Substitutions in an antibody Fv modelled against a Bacillota redoxin domain

The target was a redoxin domain-containing protein from Bacillota, possibly a single domain of the full protein. The site was a short helix and its neighboring loops. All structures and binding effects described here were computational estimates that would need confirmation by experiment.

Target sequence: MNKLPNLPIQIVGRDNVSNLYDLLGSRPLVLALHRFFGCTLSQYELGNLIREYRSLENPGFDLVVGVQSYPAYIRSLQDRFDGVPVICDVEGELYKALGLGSAADREELGRNPIVAETVAKAKEAGLVHGEDSGNPLQYPGLFVIAPDGEIRYAFRADAPAGLPSLADAAREAGLR

Starting Fv, numbered sequentially along each chain: VH: QVQLQQSGAELVKPGASVKLSCKASGYTLKNSNVNWVRQRPEQGLEWIGWISLKNGNTQYNEKFKGKATLTTDTSSSTAYMQLSRLTSEDSAVYFCARLDLMTDKFYWGQGTLVTVSA VL: DIVMTQSPATLSVTPGDRVSLSCRASQSISINLHWYQQKSHESPRLLIKYVSELDSGIPSRFSGSGSGSDFTLSINSVEPEDVGVYYCQNDEDFVFTFGAGTKLELK

A model of the two together, with the target as the first chain:
Amino acid sequence: MNKLPNLPIQIVGRDNVSNLYDLLGSRPLVLALHRFFGCTLSQYELGNLIREYRSLENPGFDLVVGVQSYPAYIRSLQDRFDGVPVICDVEGELYKALGLGSAADREELGRNPIVAETVAKAKEAGLVHGEDSGNPLQYPGLFVIAPDGEIRYAFRADAPAGLPSLADAAREAGLR
Amino acid sequence: QVQLQQSGAELVKPGASVKLSCKASGYTLKNSNVNWVRQRPEQGLEWIGWISLKNGNTQYNEKFKGKATLTTDTSSSTAYMQLSRLTSEDSAVYFCARLDLMTDKFYWGQGTLVTVSA
Amino acid sequence: DIVMTQSPATLSVTPGDRVSLSCRASQSISINLHWYQQKSHESPRLLIKYVSELDSGIPSRFSGSGSGSDFTLSINSVEPEDVGVYYCQNDEDFVFTFGAGTKLELK
């Protein structure tokens, strides 16, 4: 897949967006698709990604995150996202279209050692399991999209955690 | 337009139980949480809990655990609340209020009066 | 559990008055604060969502402000139809808590 598919989306934190391509502007877009937000792995990694984004002066790209959570739930937690728009894709249509995988079962979901490591870090950070939704076996992904919709970088995880940093993704996409 | 229909008024004796219903008409309510709210005479609103019409998950106000039990019948888009071991302190109007999780729209029922009297 | 404290309990007004109703949360709830109006013998009606967002069809004389733990509902020029009870409500993380209400009545 060489181009971002144009799909209908629901988004919190940005107005006048009906389709995925409405997010494209003059700068590259980093699109990070997480599991449902009630999952502490998603909360932990998404939080780190947003903090990294906000620490950058003039990053040269936009950030949008996605979760398999309901819009009403995400609106009830708006301050967690620090002004970063959130795609709410409970049914995972965007995830399927971008070729993201899932574990076959819960044993496989937890097999990679990064899972135990990330769970421990999330617990140490005081994160608590929230609302369940979406696919409980979903793996995350991160994409860097050019203004014309070309996918410059695609990371499709084979574990429920372990997304690259924005710095690593930007470098791999040739933004530096 | 979505309307919520709550069951009719109840007059019951202390120690009894009652089961109240909240049914949506004219619309499928999957992806909704039904909230229950108590209002005793001349008093404010008290949240009791909610139940998901999609999967039956619940969240309760601790004050009402053991007093209220929330259930659903997803085939009829109906939520139920059973109130147990009623006392005169439970005499109130009970509202249901549906939150559509996709649109973030909130719909209130008309309320059901429960009177507990010896 | 979060406690929502509203003051005053009752407010007697004359049409045309500017009024302010206070709501205080026992801990920070960010902007997860909503305001409802309940008229006699009616279900509650949403006025304001997320501190300051007027719900559809709500007159512009209503406004809200605040953040964190202190919030205010203002009515710029009270009208006779504004009598009723006003509730603040927290919904952070889908745990719902109402204040005890402020009764607005005519002198």

Initially, heavy-chain N31, K54, L101 and M102 surrounded target Y70, and heavy-chain W50 lay against target E131. Along the target helix, heavy-chain D104 and light-chain Y50 engaged R75, while light-chain S30, N32 and F94 reached A72, Y73, S76 and D79 between them. Each mutant was built from and compared with the working design, the best obtained up to that point.

Mutant 1. Heavy-chain M102→Q (CDR-H3) with light-chain D93→E (CDR-L3) underperformed in silico. Q102 stayed against target Y70 and hydrogen-bonded to Q10, but gave up methionine's contact with P71. Whereas D93 had only grazed the helix, E93 formed a backbone hydrogen bond with target S76, rested on L77 and paired with R80. Heavy-chain W50 lost target E131. The lost packing may have outweighed the polar gains, and neither substitution was kept.

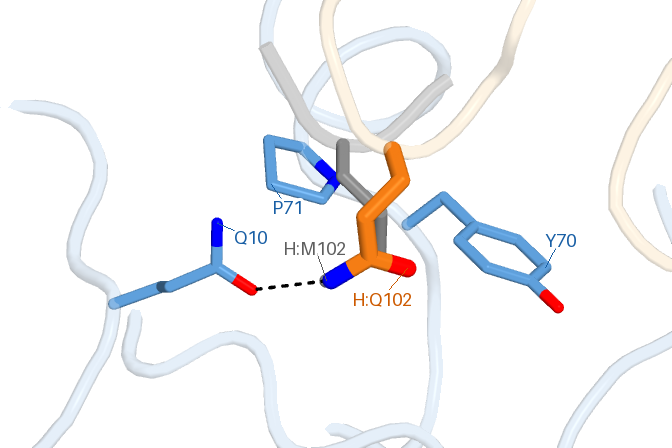
Heavy-chain M102→Q near target Q10, Y70 and P71, with the old side chain gray, the new one orange and target residues blue. In every panel, a dashed line is a polar contact in that particular model; the text goes by what most predictions agree on, which may be fewer bonds.

Mutant 2. Light-chain I31→A (CDR-L1) and E92→N (CDR-L3) left predicted binding essentially unchanged. I31 had brushed target Q78, and alanine made no lasting contact. Position 92 skimmed target S76 as either residue. Little interface was apparently at stake, and the working design stood.

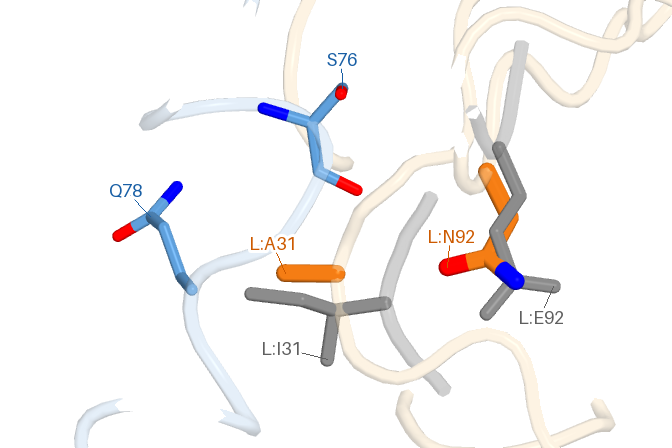
Light-chain E92→N and I31→A beside target S76 and Q78.

Mutant 3. With heavy-chain D100→K and L101→W, both in CDR-H3, the Fv was predicted to bind far worse. D100 had hardly reached target A72, but L101 had lain against Y70 and formed a backbone hydrogen bond with A72. The mutant could not be placed reliably and was discarded. An indole may have been too bulky here, although the charge reversal could also have contributed.

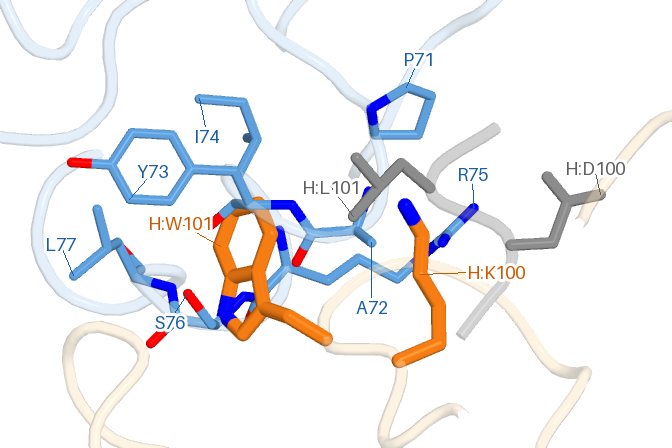
Heavy-chain L101→W and D100→K, overlaid on the working design's pose, along target P71 to L77.

Mutant 4. Heavy-chain D104→W (CDR-H3) combined with light-chain N32→Q (CDR-L1) underperformed severely in silico and was rejected. D104 had touched target A72 and formed a salt bridge with R75, while N32 had hydrogen-bonded to the S76 backbone. Tryptophan could not supply that charge, and the longer amide may have fitted poorly, but no dependable pose emerged to test either explanation.

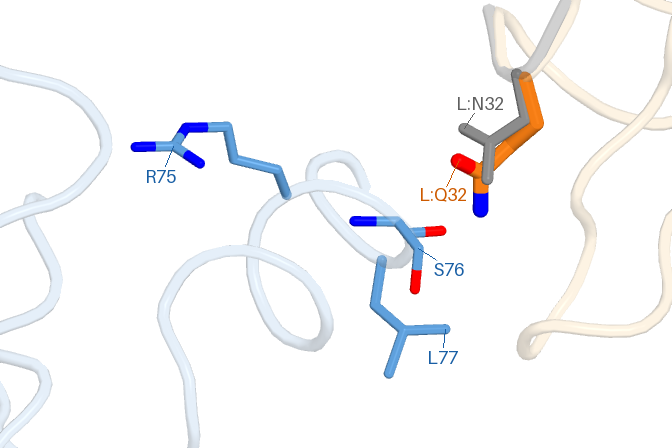
Light-chain N32→Q, overlaid on the working design's pose, beside target R75, S76 and L77.

Mutant 5. Heavy-chain T103→N (CDR-H3) and light-chain D91→E (CDR-L3) gave much worse predicted binding and were dropped. T103 had made no persistent target contact, and D91 had only grazed S76. These sparse contacts did not explain why the mutant lacked a reliable pose.

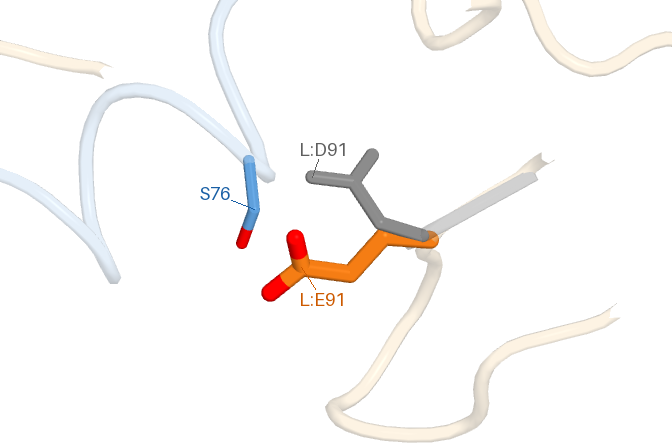
Light-chain D91→E, overlaid on the working design's pose, near target S76.

Mutant 6. The CDR-H2 pair, heavy-chain W50→F and K54→R, also underperformed by a wide margin in silico. W50 had rested on target E131, and K54 had hydrogen-bonded to Y70 and paired with E91. Although aromatic character and positive charge were conserved, the complex became uncertain, suggesting that shape mattered at one or both positions. The working design was retained.

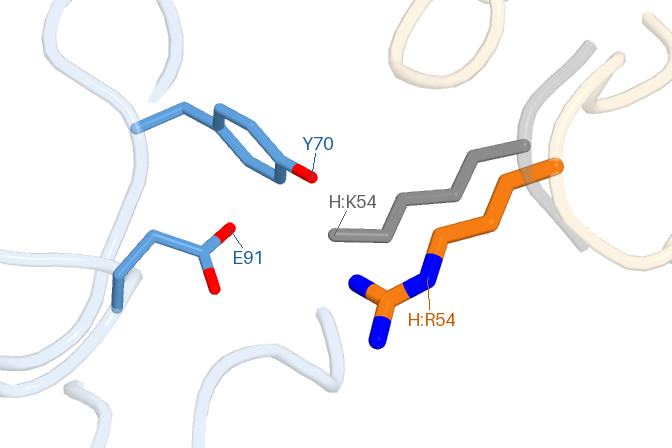
Heavy-chain K54→R, overlaid on the working design's pose, near target Y70 and E91.

Mutant 7. Introducing heavy-chain L101→F and light-chain N32→W produced an Fv predicted to bind far worse. Rings replaced the leucine beside target Y70 and the small amide that bonded to the S76 backbone. Crowding at either position could have accounted for the absence of a trustworthy pose, and both were abandoned.

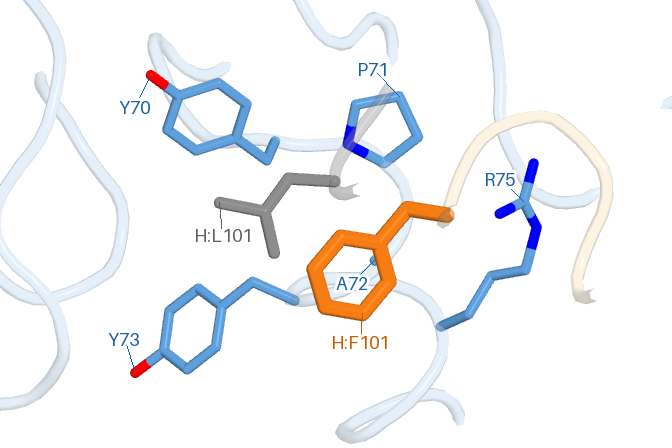
Heavy-chain L101→F, overlaid on the working design's pose, among target Y70, P71, A72, Y73 and R75.

Mutant 8. Heavy-chain L101→Y with light-chain D91→E greatly underperformed in silico and was set aside. Again no reliable pose was found. The result fitted an intolerance of rings where L101 met target Y70 and A72, but D91→E had also been present in mutant 5, so the cause remained ambiguous.

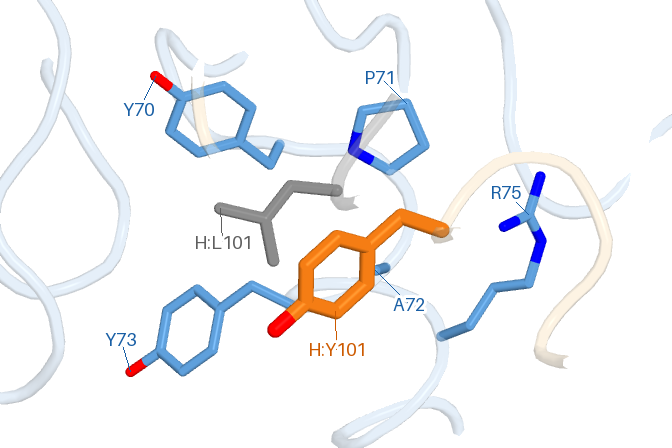
Heavy-chain L101→Y, overlaid on the working design's pose, among target Y70, P71, A72, Y73 and R75.

Mutant 9. Light-chain I31→N and F94→M (CDR-L3) together outperformed the working design in silico. N31 lost isoleucine's marginal contact with target Q78. M94 kept phenylalanine's packing on target Y73 and S76 but released A72, against which heavy-chain L101 now settled. The flexible methionine may have allowed a closer fit, though its effect was not isolated. Both substitutions were carried forward.

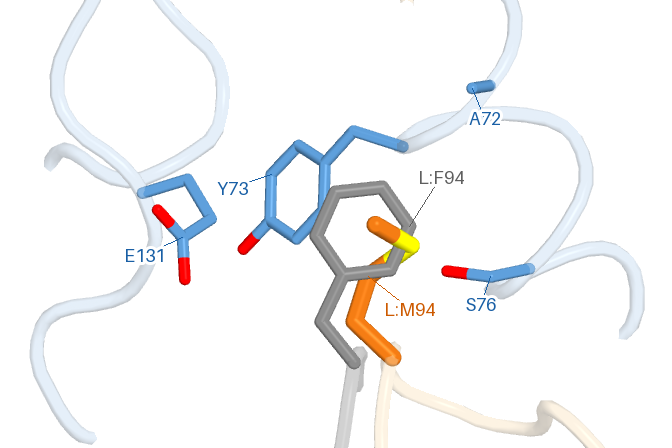
Light-chain F94→M with target A72, Y73, S76 and E131.

Mutant 10. For heavy-chain L101→Y with light-chain S30→T (CDR-L1), predicted binding was far worse. The Fv adopted a different pose, in which Y101 lay against target P8 and E93 instead of Y70 and A72, and T30 lacked serine's hydrogen bond to D79. Every aromatic tried at heavy-chain 101 had now accompanied a large setback, suggesting a poor fit, although none was tested alone. Neither substitution was kept.

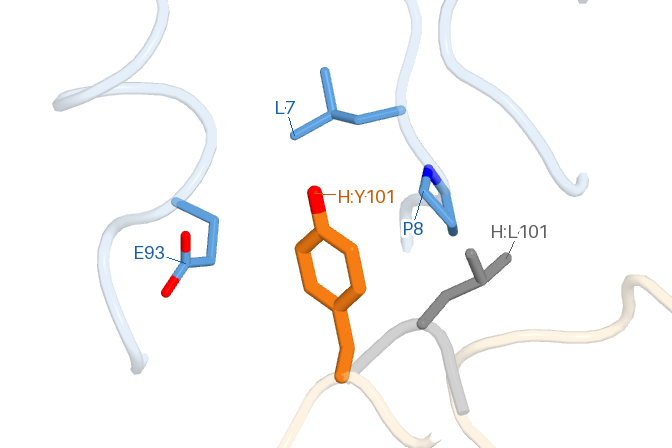
Heavy-chain L101→Y near target L7, P8 and E93, with the earlier binder overlaid on the mutant's pose.

Mutant 11. The mutant bearing heavy-chain N31→H (CDR-H1) and light-chain E92→K was predicted to bind better. Histidine preserved asparagine's hydrogen bond and packing with target Y70. E92 had sat near the like-charged target D79, whereas K92 formed a salt bridge with it, a plausible source of the gain. Light-chain N32 shifted its hydrogen bond from the target S76 backbone to that of R75, and heavy-chain M102 lost P71. This became the working design.

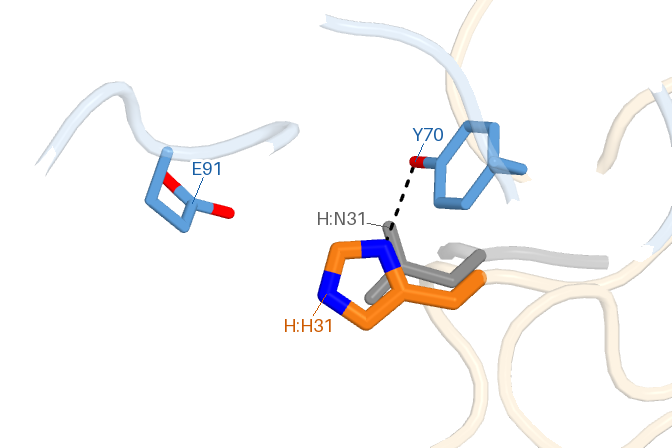
Heavy-chain N31→H beside target Y70 and E91.

Mutant 12. Heavy-chain L101→M and D104→E outperformed the working design in silico. M101 retained leucine's contacts with target Y70 and A72, including the backbone hydrogen bond, and also reached Y73. E104 kept the R75 salt bridge and extended its packing from A72 to P71 and R75. Light-chain E53 (CDR-L2) also paired with target R75. Longer, flexible side chains of similar chemistry seemed to suit the helix, and both were adopted.

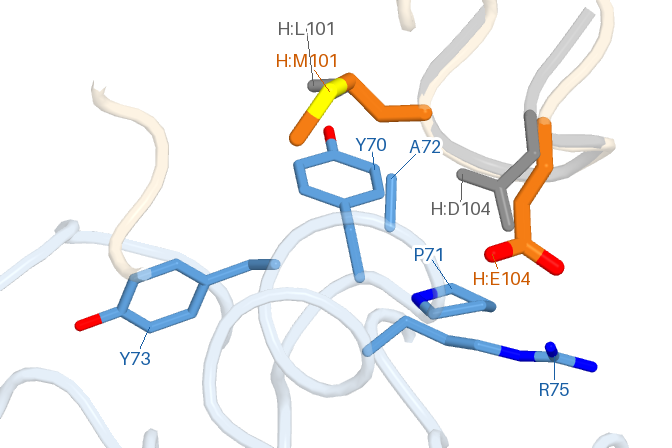
Heavy-chain L101→M and D104→E with target Y70, P71, A72, Y73 and R75.

Mutant 13. Pairing heavy-chain M102→Q with F106→E, also in CDR-H3, worsened predicted binding. Q102 kept methionine's packing on target Y70 and the backbone hydrogen bond it now made to Q10, adding a side-chain bond to Q10. Position 106 had no stable target contact as either residue, so the contacts did not explain the decline. The pair was rejected.

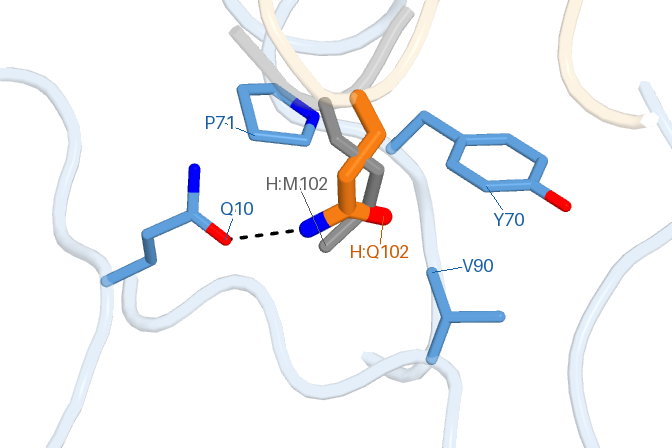
Heavy-chain M102→Q with target Q10, Y70, P71 and V90.

Mutant 14. Heavy-chain M102→Q with light-chain V95→R (CDR-L3) performed about the same as the working design in silico, and did not replace it. Q102 again added a hydrogen bond to target Q10, while neither V95 nor R95 engaged the target. This suggested that glutamine was tolerated without benefit, and that F106→E may have caused the preceding decline indirectly.

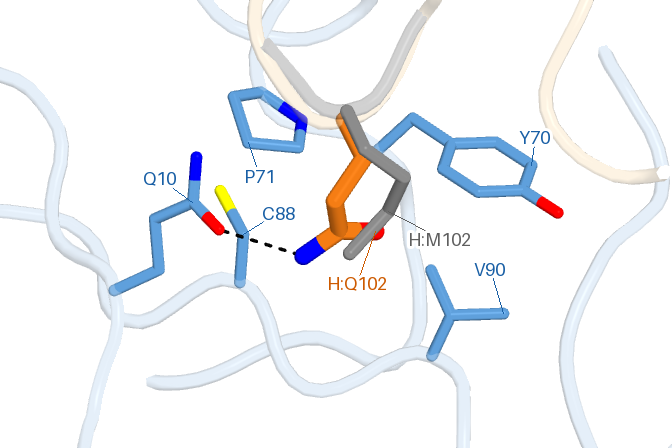
Heavy-chain M102→Q with target Q10, Y70, P71, C88 and V90.

The best design overall was mutant 12, carrying heavy-chain N31→H, L101→M and D104→E and light-chain I31→N, E92→K and F94→M. It was predicted to bind far better than the starting Fv, with a confidently modelled interface.

Final sequence: VH: QVQLQQSGAELVKPGASVKLSCKASGYTLKHSNVNWVRQRPEQGLEWIGWISLKNGNTQYNEKFKGKATLTTDTSSSTAYMQLSRLTSEDSAVYFCARLDMMTEKFYWGQGTLVTVSA VL: DIVMTQSPATLSVTPGDRVSLSCRASQSISNNLHWYQQKSHESPRLLIKYVSELDSGIPSRFSGSGSGSDFTLSINSVEPEDVGVYYCQNDKDMVFTFGAGTKLELK

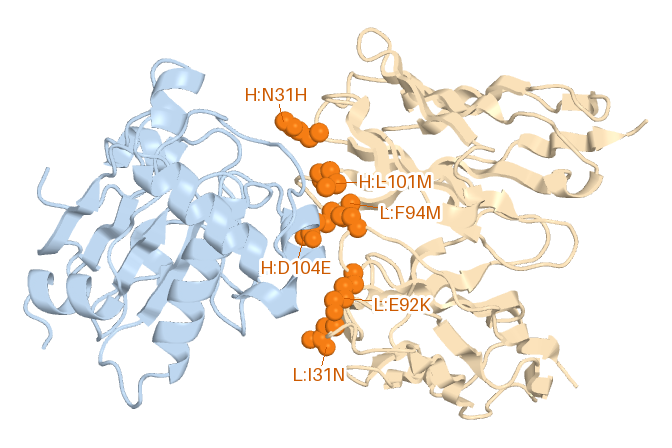
The final complex, with the target pale blue, the Fv pale orange and side chains differing from the start as orange spheres.

The predictions favored flexible, nonpolar side chains against target Y70, A72 and Y73, supplied by methionines at heavy-chain 101 and 102 and light-chain 94, with a hydrogen-bonding partner for Y70 at heavy-chain 31. They also favored complementary charge: acids at heavy-chain 104 and light-chain 53 for target R75, and lysine at light-chain 92 for target D79. Light-chain N32 and Y50 and heavy-chain W50 remained as supporting contacts.

With the caveat that all substitutions were made in pairs, the predictions argued against aromatics at heavy-chain 101, tryptophan at heavy-chain 104, larger residues at light-chain 32 or 91, and the combined change at heavy-chain 50 and 54. An extra hydrogen bond to target Q10 brought no evident computed advantage.